# A minibinder against phosphoheptose isomerase

The binder covers a patch of phosphoheptose isomerase made of one helix and the loops around it, where aromatic side chains lie among charged ones. The binder has 68 residues, arranged mainly as two helices. All structures and binding outcomes here come from computation, not from experiment.

Target sequence: MQINTYNNFYNIYFNSSEFNEVFNRAMDLLNETKKIFFIGNGGSNSICSHMMQDFAKIAKFQTYSFSNPSLITCFSNDFGYENAISEWLEIHFDKNDLLVAISSSGNSQNILNAVEKAHAKFGKVITLSGFKEDNNLRYLGNENFFLNIENYGVVECFHQVILHAMLDEYITRVNE

Starting binder: DVEEEIEIVDELLDILEKIVDELMKDIEDDDDGNDDDKKEIIEILVEIYAKLRKKRANLKKRAFKRKR

Modelled complex:
Amino acid sequence: MQINTYNNFYNIYFNSSEFNEVFNRAMDLLNETKKIFFIGNGGSNSICSHMMQDFAKIAKFQTYSFSNPSLITCFSNDFGYENAISEWLEIHFDKNDLLVAISSSGNSQNILNAVEKAHAKFGKVITLSGFKEDNNLRYLGNENFFLNIENYGVVECFHQVILHAMLDEYITRVNE
Amino acid sequence: DVEEEIEIVDELLDILEKIVDELMKDIEDDDDGNDDDKKEIIEILVEIYAKLRKKRANLKKRAFKRKR
């Protein structure tokens, strides 16, 4: 059954000591910022919109996503799709802000260009990718989450689990 | 070896972040606003920082492949 593929990959990954270390360092990045930008394409953009809402409403971060249709069409028409998010970050992203960059393949050019912009502004970056071990996004962030499976459903749900877990952990730590 | 190169790149990234922080603080504290040289240096350091981040990512990929 396909549900076993999800369970098997998640169980191995989330029980690794490497995950625990990366997750805790990602939490440190979250604690050091007030502004979080979530970027991604397609289903990953839906994850970004959802997490933007929850990090703002529940945890009171200042949050942004590139999810409004007029933002997407305006910036893509004027600058090209591959540069749209990068140009948007030029306007809004500042030093020490946090970029959460999601690409299932890790090779989406508009996401890679946005990460480069965040580096140029000395921002902090968390990447979430999957599919192939040697994808271009996999090690570009200060912290990086990667699942080695070429399956959109498994990878996208994996990314959303991580982001929800970070939010839940943040709230737990704030109440301690 | 690759892991030593990663450590060196990480040290360089830390140094660049600190230098840029100091230069930005100096610009903020300067009331006359004549900081063109510092801003130009920051632009150069930003470009170097971005290249080192990309180099680090490639080194991490090479280190992973060697373990296989």
């Amino acid at each position: 059954m396909q549900i076993n593929t999800y369970n098997n990959f998640y169980n191995i990954y989330f029980n690794s000591s490497e995950f625990n270390e990366v997750f805790n360092r990602a939490m440190d990045l979250l604690n050091e910022t007030k502004k979080i930008f979530f970027i991604g394409n397609g289903g990953s953009n839906s994850i970004c919109s959802h997490m933007m809402q929850d990090f703002a409403k529940i945890a009171k971060f200042q949050t942004y996503s590139f999810s409004n249709p007029s933002l997407i069409t305006c910036f893509s028409n004027d600058f090209g799709y591959e540069n749209a998010i990068s140009e948007w970050l030029e306007i809004h992203f500042d030093k020490n802000d946090l970029l959460v960059a999601i690409s299932s393949s890790g090779n989406s050019q508009n996401i890679l260009n946005a990460v480069e912009k965040a580096h140029a502004k000395f921002g902090k970056v968390i990447t979430l990718s999957g599919f192939k071990e040697d994808n271009n996004l996999r090690y570009l962030g200060n912290e990086n989450f990667f699942l080695n499976i070429e399956n959109y459903g498994v990878v996208e749900c994996f990314h959303q689990v991580i982001l929800h877990a970070m939010l839940d952990e943040y709230i737990t730590r704030v109440n301690e | 070896d690759v892991e030593e190169e990663i450590e060196i790149v990480d040290e360089l990234l830390d140094i660049l972040e600190k230098i840029v922080d100091e230069l930005m603080k100096d610009i903020e504290d300067d009331d006359d606003g004549n900081d063109d040289d510092k801003k130009e240096i920051i632009e150069i350091l930003v470009e170097i920082y971005a290249k080192l981040r990309k180099k680090r990512a490639n080194l991490k990929k090479r280190a992973f492949k060697r373990k296989r």

Each trial edits the baseline, meaning the best design so far, and is compared with it. Residues numbered 68 or below are the binder's, and all higher numbers belong to the target.

## Helix 1 beside target Phe122

Trial 1 is Leu16Gly/Glu17Asp. Leu16 grazes target Phe122, while Glu17 packs on that ring and forms a salt bridge with Lys124. The design ranks lower and has no reliable docked position. Glycine may loosen the helix.

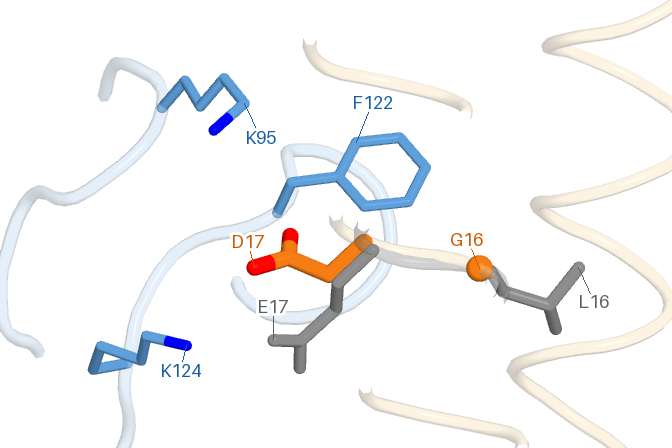
Leu16Gly/Glu17Asp near Lys95, Phe122 and Lys124, with old side chains gray, new ones orange and target residues blue. Only one of the repeated predictions is pictured each time, with dashes for its possible hydrogen bonds; the text follows the consensus of the predictions, so the two can differ.

Trial 2, Leu16Ala/Glu17Asp, changes the same residues beside Phe122 and Lys124. It ranks about level with the baseline and is not kept. Ala16 still grazes Phe122, and Asp17 gives up the ring but pairs with both Lys95 and Lys124. Since only position 16 differs from trial 1, glycine is the likely problem there.

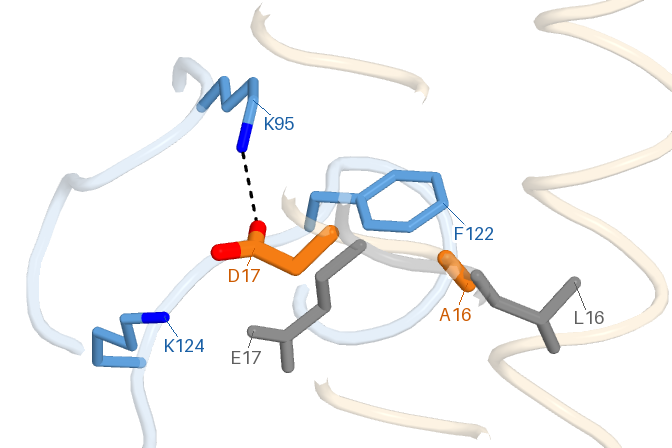
Leu16Ala/Glu17Asp with target Lys95, Phe122 and Lys124.

## Helix 2 along target His119 and Tyr139

In trial 3, Leu45Ala/Tyr49Thr replaces a leucine that brushes Phe122 and a tyrosine that lies against His119 and Phe122. The result is a poorer predicted binder whose placement is uncertain. The smaller side chains probably leave these target rings less well covered.

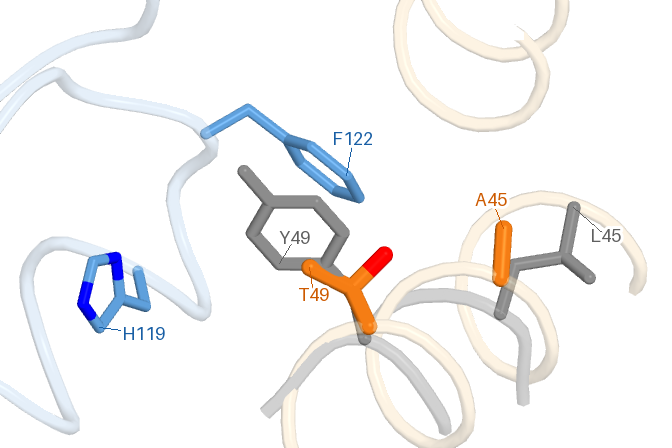
Leu45Ala/Tyr49Thr with target His119 and Phe122.

Trial 4 makes Ala57Tyr/Lys65His. Ala57 rests on target Tyr139 and Leu140, and Lys65 pairs with Asp134. The design is predicted to bind much more weakly, and no convincing complex forms. Tyrosine may not fit where a methyl group sits, though losing the lysine's charge could also matter.

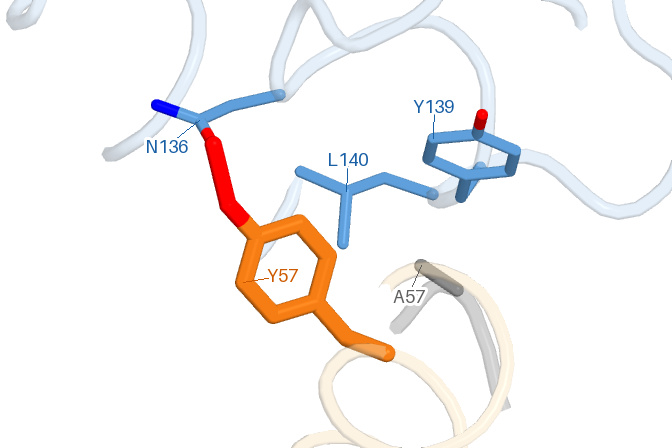
Ala57Tyr with target Asn136, Tyr139 and Leu140.

Trial 5 is Val46Ala/Arg53His, where Val46 contacts Ala120 and Phe122 and Arg53 contacts His119. It ranks far higher and becomes the baseline. Both new residues keep those partners, and binder Lys54 now reaches target Glu116. Shorter side chains may let helix 2 settle closer, but the two edits cannot be credited separately.

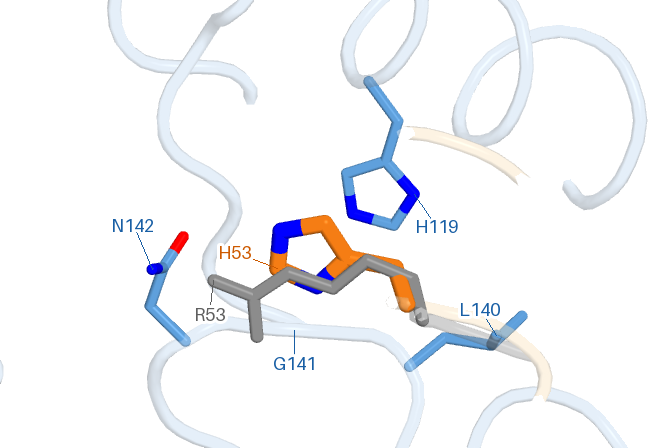
Arg53His with target His119, Leu140, Gly141 and Asn142.

## The Lys95 edge and the middle of helix 2

Trial 6 combines Asp21Glu/Met24Pro/Arg56Thr. Asp21 forms a salt bridge with target Lys95, Met24 packs on that lysine, and Arg56 lightly meets Tyr139 and Gly141. This is a much poorer predicted binder. Glu21 only skims Lys95, and Pro24 and Thr56 make no lasting contact. Proline probably also distorts helix 1.

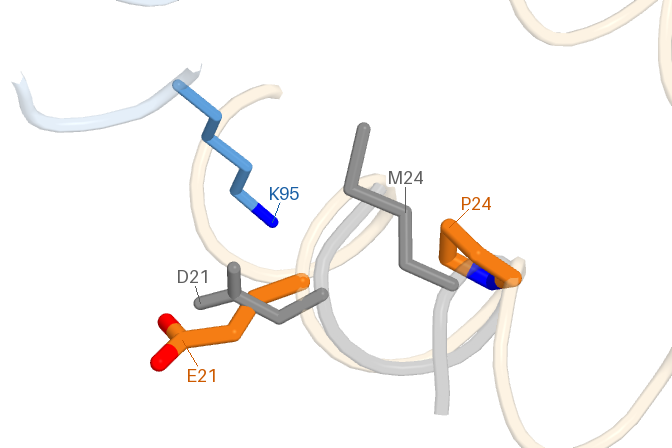
Asp21Glu/Met24Pro with target Lys95.

Asp21Trp/Ala57Gln, trial 7, alters the aspartate paired with Lys95 and the alanine against Tyr139 and Leu140. It ranks far lower, with no dependable binding position. A lost charge pair and crowding at position 57 are both plausible causes.

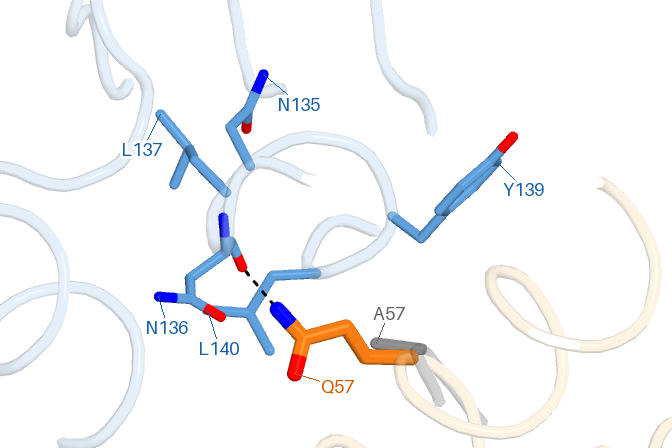
Ala57Gln with target Asn135, Asn136, Leu137, Tyr139 and Leu140.

Trial 8 is Leu45Lys/His53Arg/Arg68Lys. Leu45 brushes Phe122, His53 lies on His119, and Arg68 pairs with Glu133. Predicted binding is weaker. Lys45 and Arg53 keep the old contacts, but Lys68 lets go of the target and Lys54 loses Glu116. The Lys54 contact arrives and leaves with His53, hinting that histidine helps seat the helix.

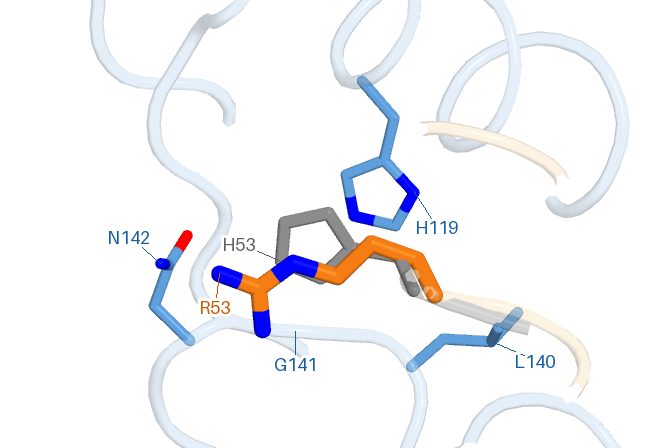
His53Arg with target His119, Leu140, Gly141 and Asn142.

In trial 9, Asp21Met/Ala50Tyr/Lys60Glu changes residues touching Lys95, His119 and Tyr139, respectively. The design falls far below the baseline in rank. Met21 packs on Lys95 without a salt bridge, and Glu60 stays on Tyr139. Tyr50 lies on His119 and hydrogen-bonds to Glu116, while Lys54 loses that glutamate. The new hydrogen bond may be poor compensation for the lost charge pairs, even with binder Glu28 now reaching Lys95.

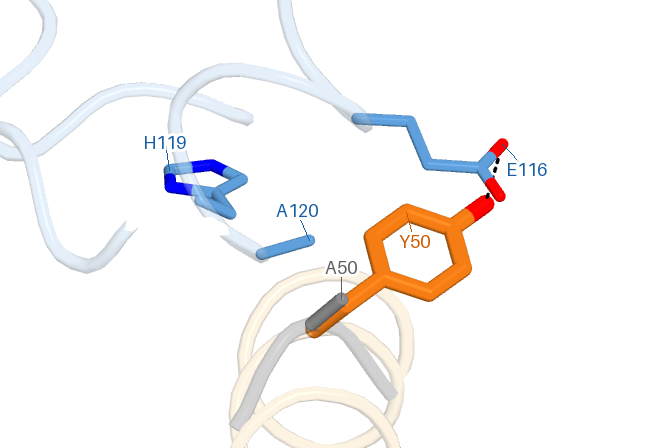
Ala50Tyr with target Glu116, His119 and Ala120.

Trial 10 makes His53Tyr/Arg56Leu/Ala57Val. His53 contacts His119, Arg56 skims Tyr139 and Gly141, and Ala57 meets Tyr139 and Leu140. The design is a far poorer predicted binder and cannot be placed with confidence. Added bulk at positions 53 and 57 may hold the helix off the surface.

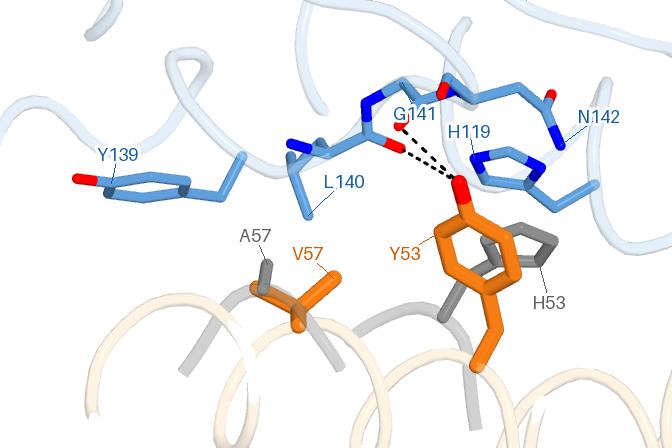
His53Tyr/Ala57Val with target His119, Tyr139, Leu140, Gly141 and Asn142.

## From target Phe122 to the Glu133 loop

Trial 11, Tyr49Lys/Phe64Met, replaces the tyrosine on His119 and Phe122 and the phenylalanine on Glu133. It ranks lower. Met64 touches Glu133 and Asp134, while Lys49 keeps only Phe122. On helix 1, Glu17 and Asp21 lose their salt bridges and Glu28 gains one, suggesting that the binder shifts without the tyrosine.

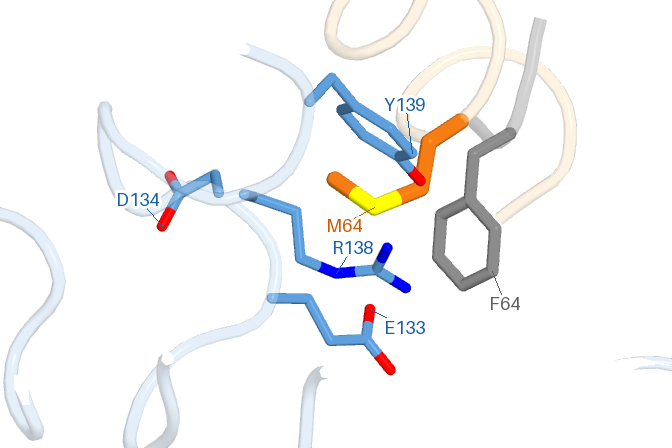
Phe64Met with target Glu133, Asp134, Arg138 and Tyr139.

Trial 12 is Ile42Val/Tyr49Arg/Ala57Gly. Ile42 grazes Phe122, Tyr49 covers His119 and Phe122, and Ala57 rests on Tyr139 and Leu140. The design is predicted to bind far more weakly. Arg49 hydrogen-bonds to the backbone of His119 and Gly123 but brings positive charge near Lys124. Val42 loses contact, Gly57 hardly reaches its partners, and helix 1 rearranges as in trial 11. Repulsion and thinner packing could both contribute.

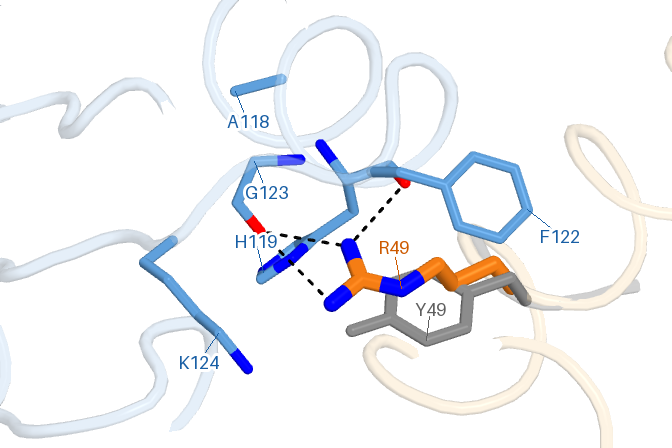
Tyr49Arg with target Ala118, His119, Phe122, Gly123 and Lys124.

In trial 13, Val20Pro/Arg56Asn/Phe64Leu alters a valine on Lys95 and Phe122, an arginine skimming Tyr139 and Gly141, and the phenylalanine on Glu133. A much lower rank follows. Leu64 keeps Glu133, Asn56 has no stable partner, and both Pro20 and Met24 lack contact with Lys95. Proline likely disrupts helix 1.

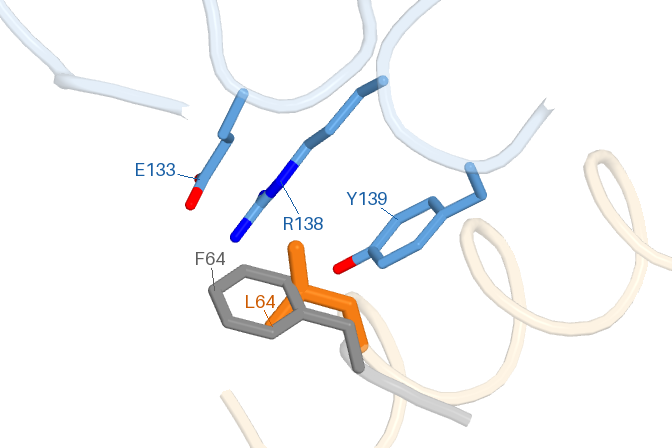
Phe64Leu with target Glu133, Arg138 and Tyr139.

Trial 14 combines Glu11Gln/Ala50Val/Phe64Asp. Glu11 has no regular target contact, Ala50 touches His119, and Phe64 touches Glu133. This is a better predicted binder and becomes the baseline. Gln11 stays clear of the target, while Val50 packs on Glu116, His119 and Ala120. Asp64 forms a salt bridge with Arg138 and a hydrogen bond with Tyr139. Ile42 and Leu45 also settle onto Phe122, although Lys61 loses its hydrogen bonds. Fuller packing and a better charge match are both plausible reasons, and neither is isolated.

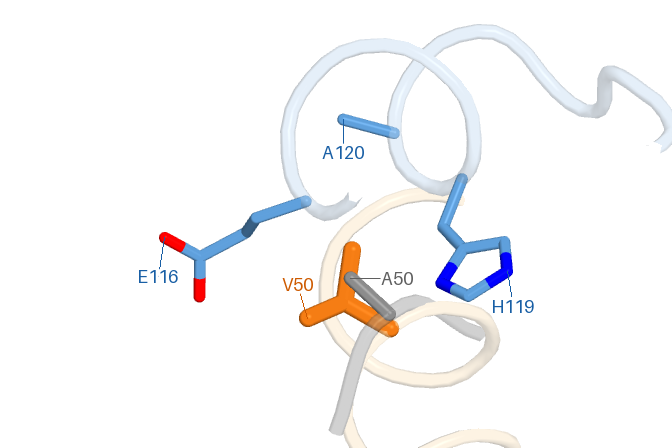
Ala50Val with target Glu116, His119 and Ala120.

## Around target Lys95, Glu116 and Tyr139

Trial 15 is Met24Asp/Lys61Ile/Arg68Gln. Met24 packs on Lys95 and Lys61 on Tyr139, while Arg68 pairs with Glu133 but sits near the like charge of Arg138. The rank is essentially unchanged, so the baseline stays. Asp24 pairs with Lys95, Ile61 contacts Asp134 and Tyr139, and Gln68 leaves the surface. Lys65 gains a salt bridge with Asp134, but Val20 loses Lys95 and Ile42 loses Phe122. The gains and losses seem to cancel.

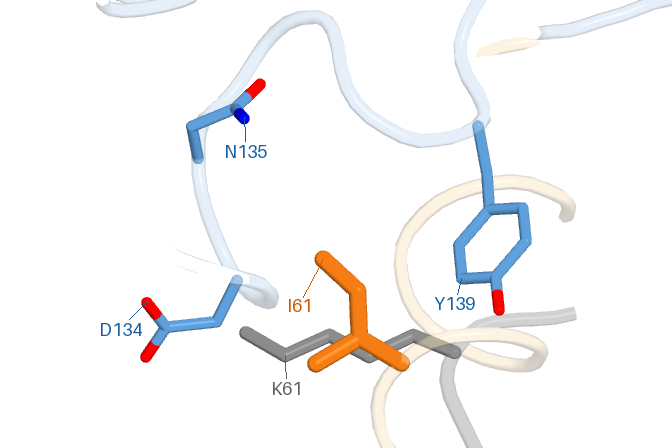
Lys61Ile with target Asp134, Asn135 and Tyr139.

Val50Phe/Lys61Leu, trial 16, changes the valine on Glu116, His119 and Ala120 and the lysine on Tyr139. The design is predicted to bind more weakly. Leu61 adds Asp134 and Arg138, but Phe50 misses Ala120, and Ile42 and Leu45 no longer pack on Phe122. As with tyrosine in trial 9, a ring at position 50 may be too large.

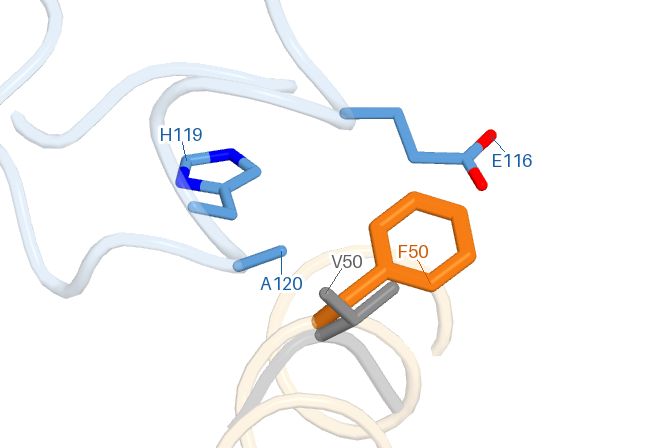
Val50Phe with target Glu116, His119 and Ala120.

Trial 17 makes Glu17Asp/Ala46Trp/Lys61Val. Glu17 has a backbone hydrogen bond to Lys95 and a salt bridge with Lys124, Ala46 touches Ala120 and Phe122, and Lys61 touches Tyr139. It ranks far lower. All three positions keep their partners and Asp17 adds a salt bridge with Lys95, so the contacts explain little, apart from Asp64 nearing the like charge of Glu133. Asp17 is tolerated in trial 2, which makes the bulk of Trp46 a reasonable suspect.

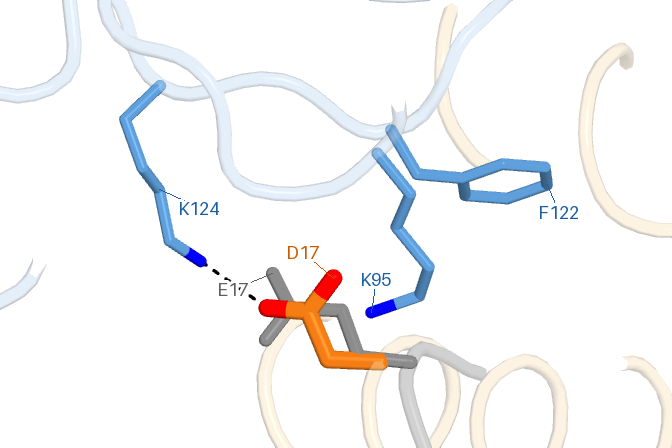
Glu17Asp with target Lys95, Phe122 and Lys124.

## What the surface wants

The best design is that of trial 14, carrying Glu11Gln/Val46Ala/Ala50Val/Arg53His/Phe64Asp. It ranks far above the starting binder, and its interface is predicted with confidence.

Final binder: DVEEEIEIVDQLLDILEKIVDELMKDIEDDDDGNDDDKKEIIEILAEIYVKLHKKRANLKKRADKRKR

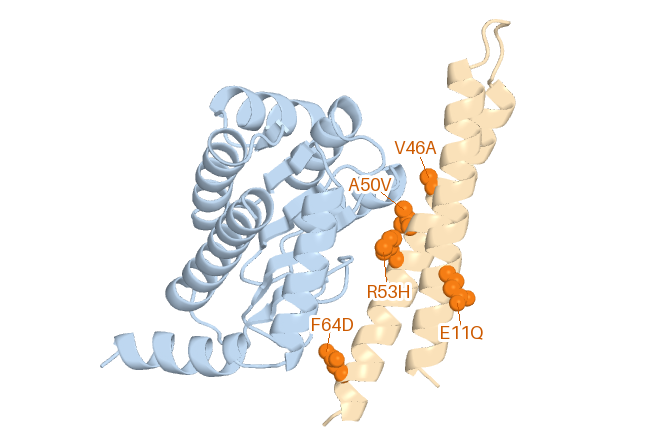
The final complex, with the target pale blue, the binder pale orange and side chains that differ from the start as orange spheres.

The predictions favor a close-lying helix 2 with compact side chains facing the target: Ala46 on Ala120 and Phe122, Val50 beside Glu116, His119 and Ala120, His53 on His119, and Ala57 on Tyr139 and Leu140. Tyr49 supplies an aromatic face across His119 and Phe122, and Val20, Ile42 and Leu45 add nonpolar packing around Phe122.

Around this center, the favored design matches the target's charges. Binder Glu17, Asp21 and Asp64 meet target Lys124, Lys95 and Arg138, and binder Lys54 meets Glu116. Positions 24, 61 and 68 appear more forgiving.

Because the edits come in groups, most single-position preferences remain inferences. With that limit, the predictions argue against large rings at 46, 50 and 53, replacing Tyr49, going larger or smaller than alanine at 57, and putting glycine or proline into the helices.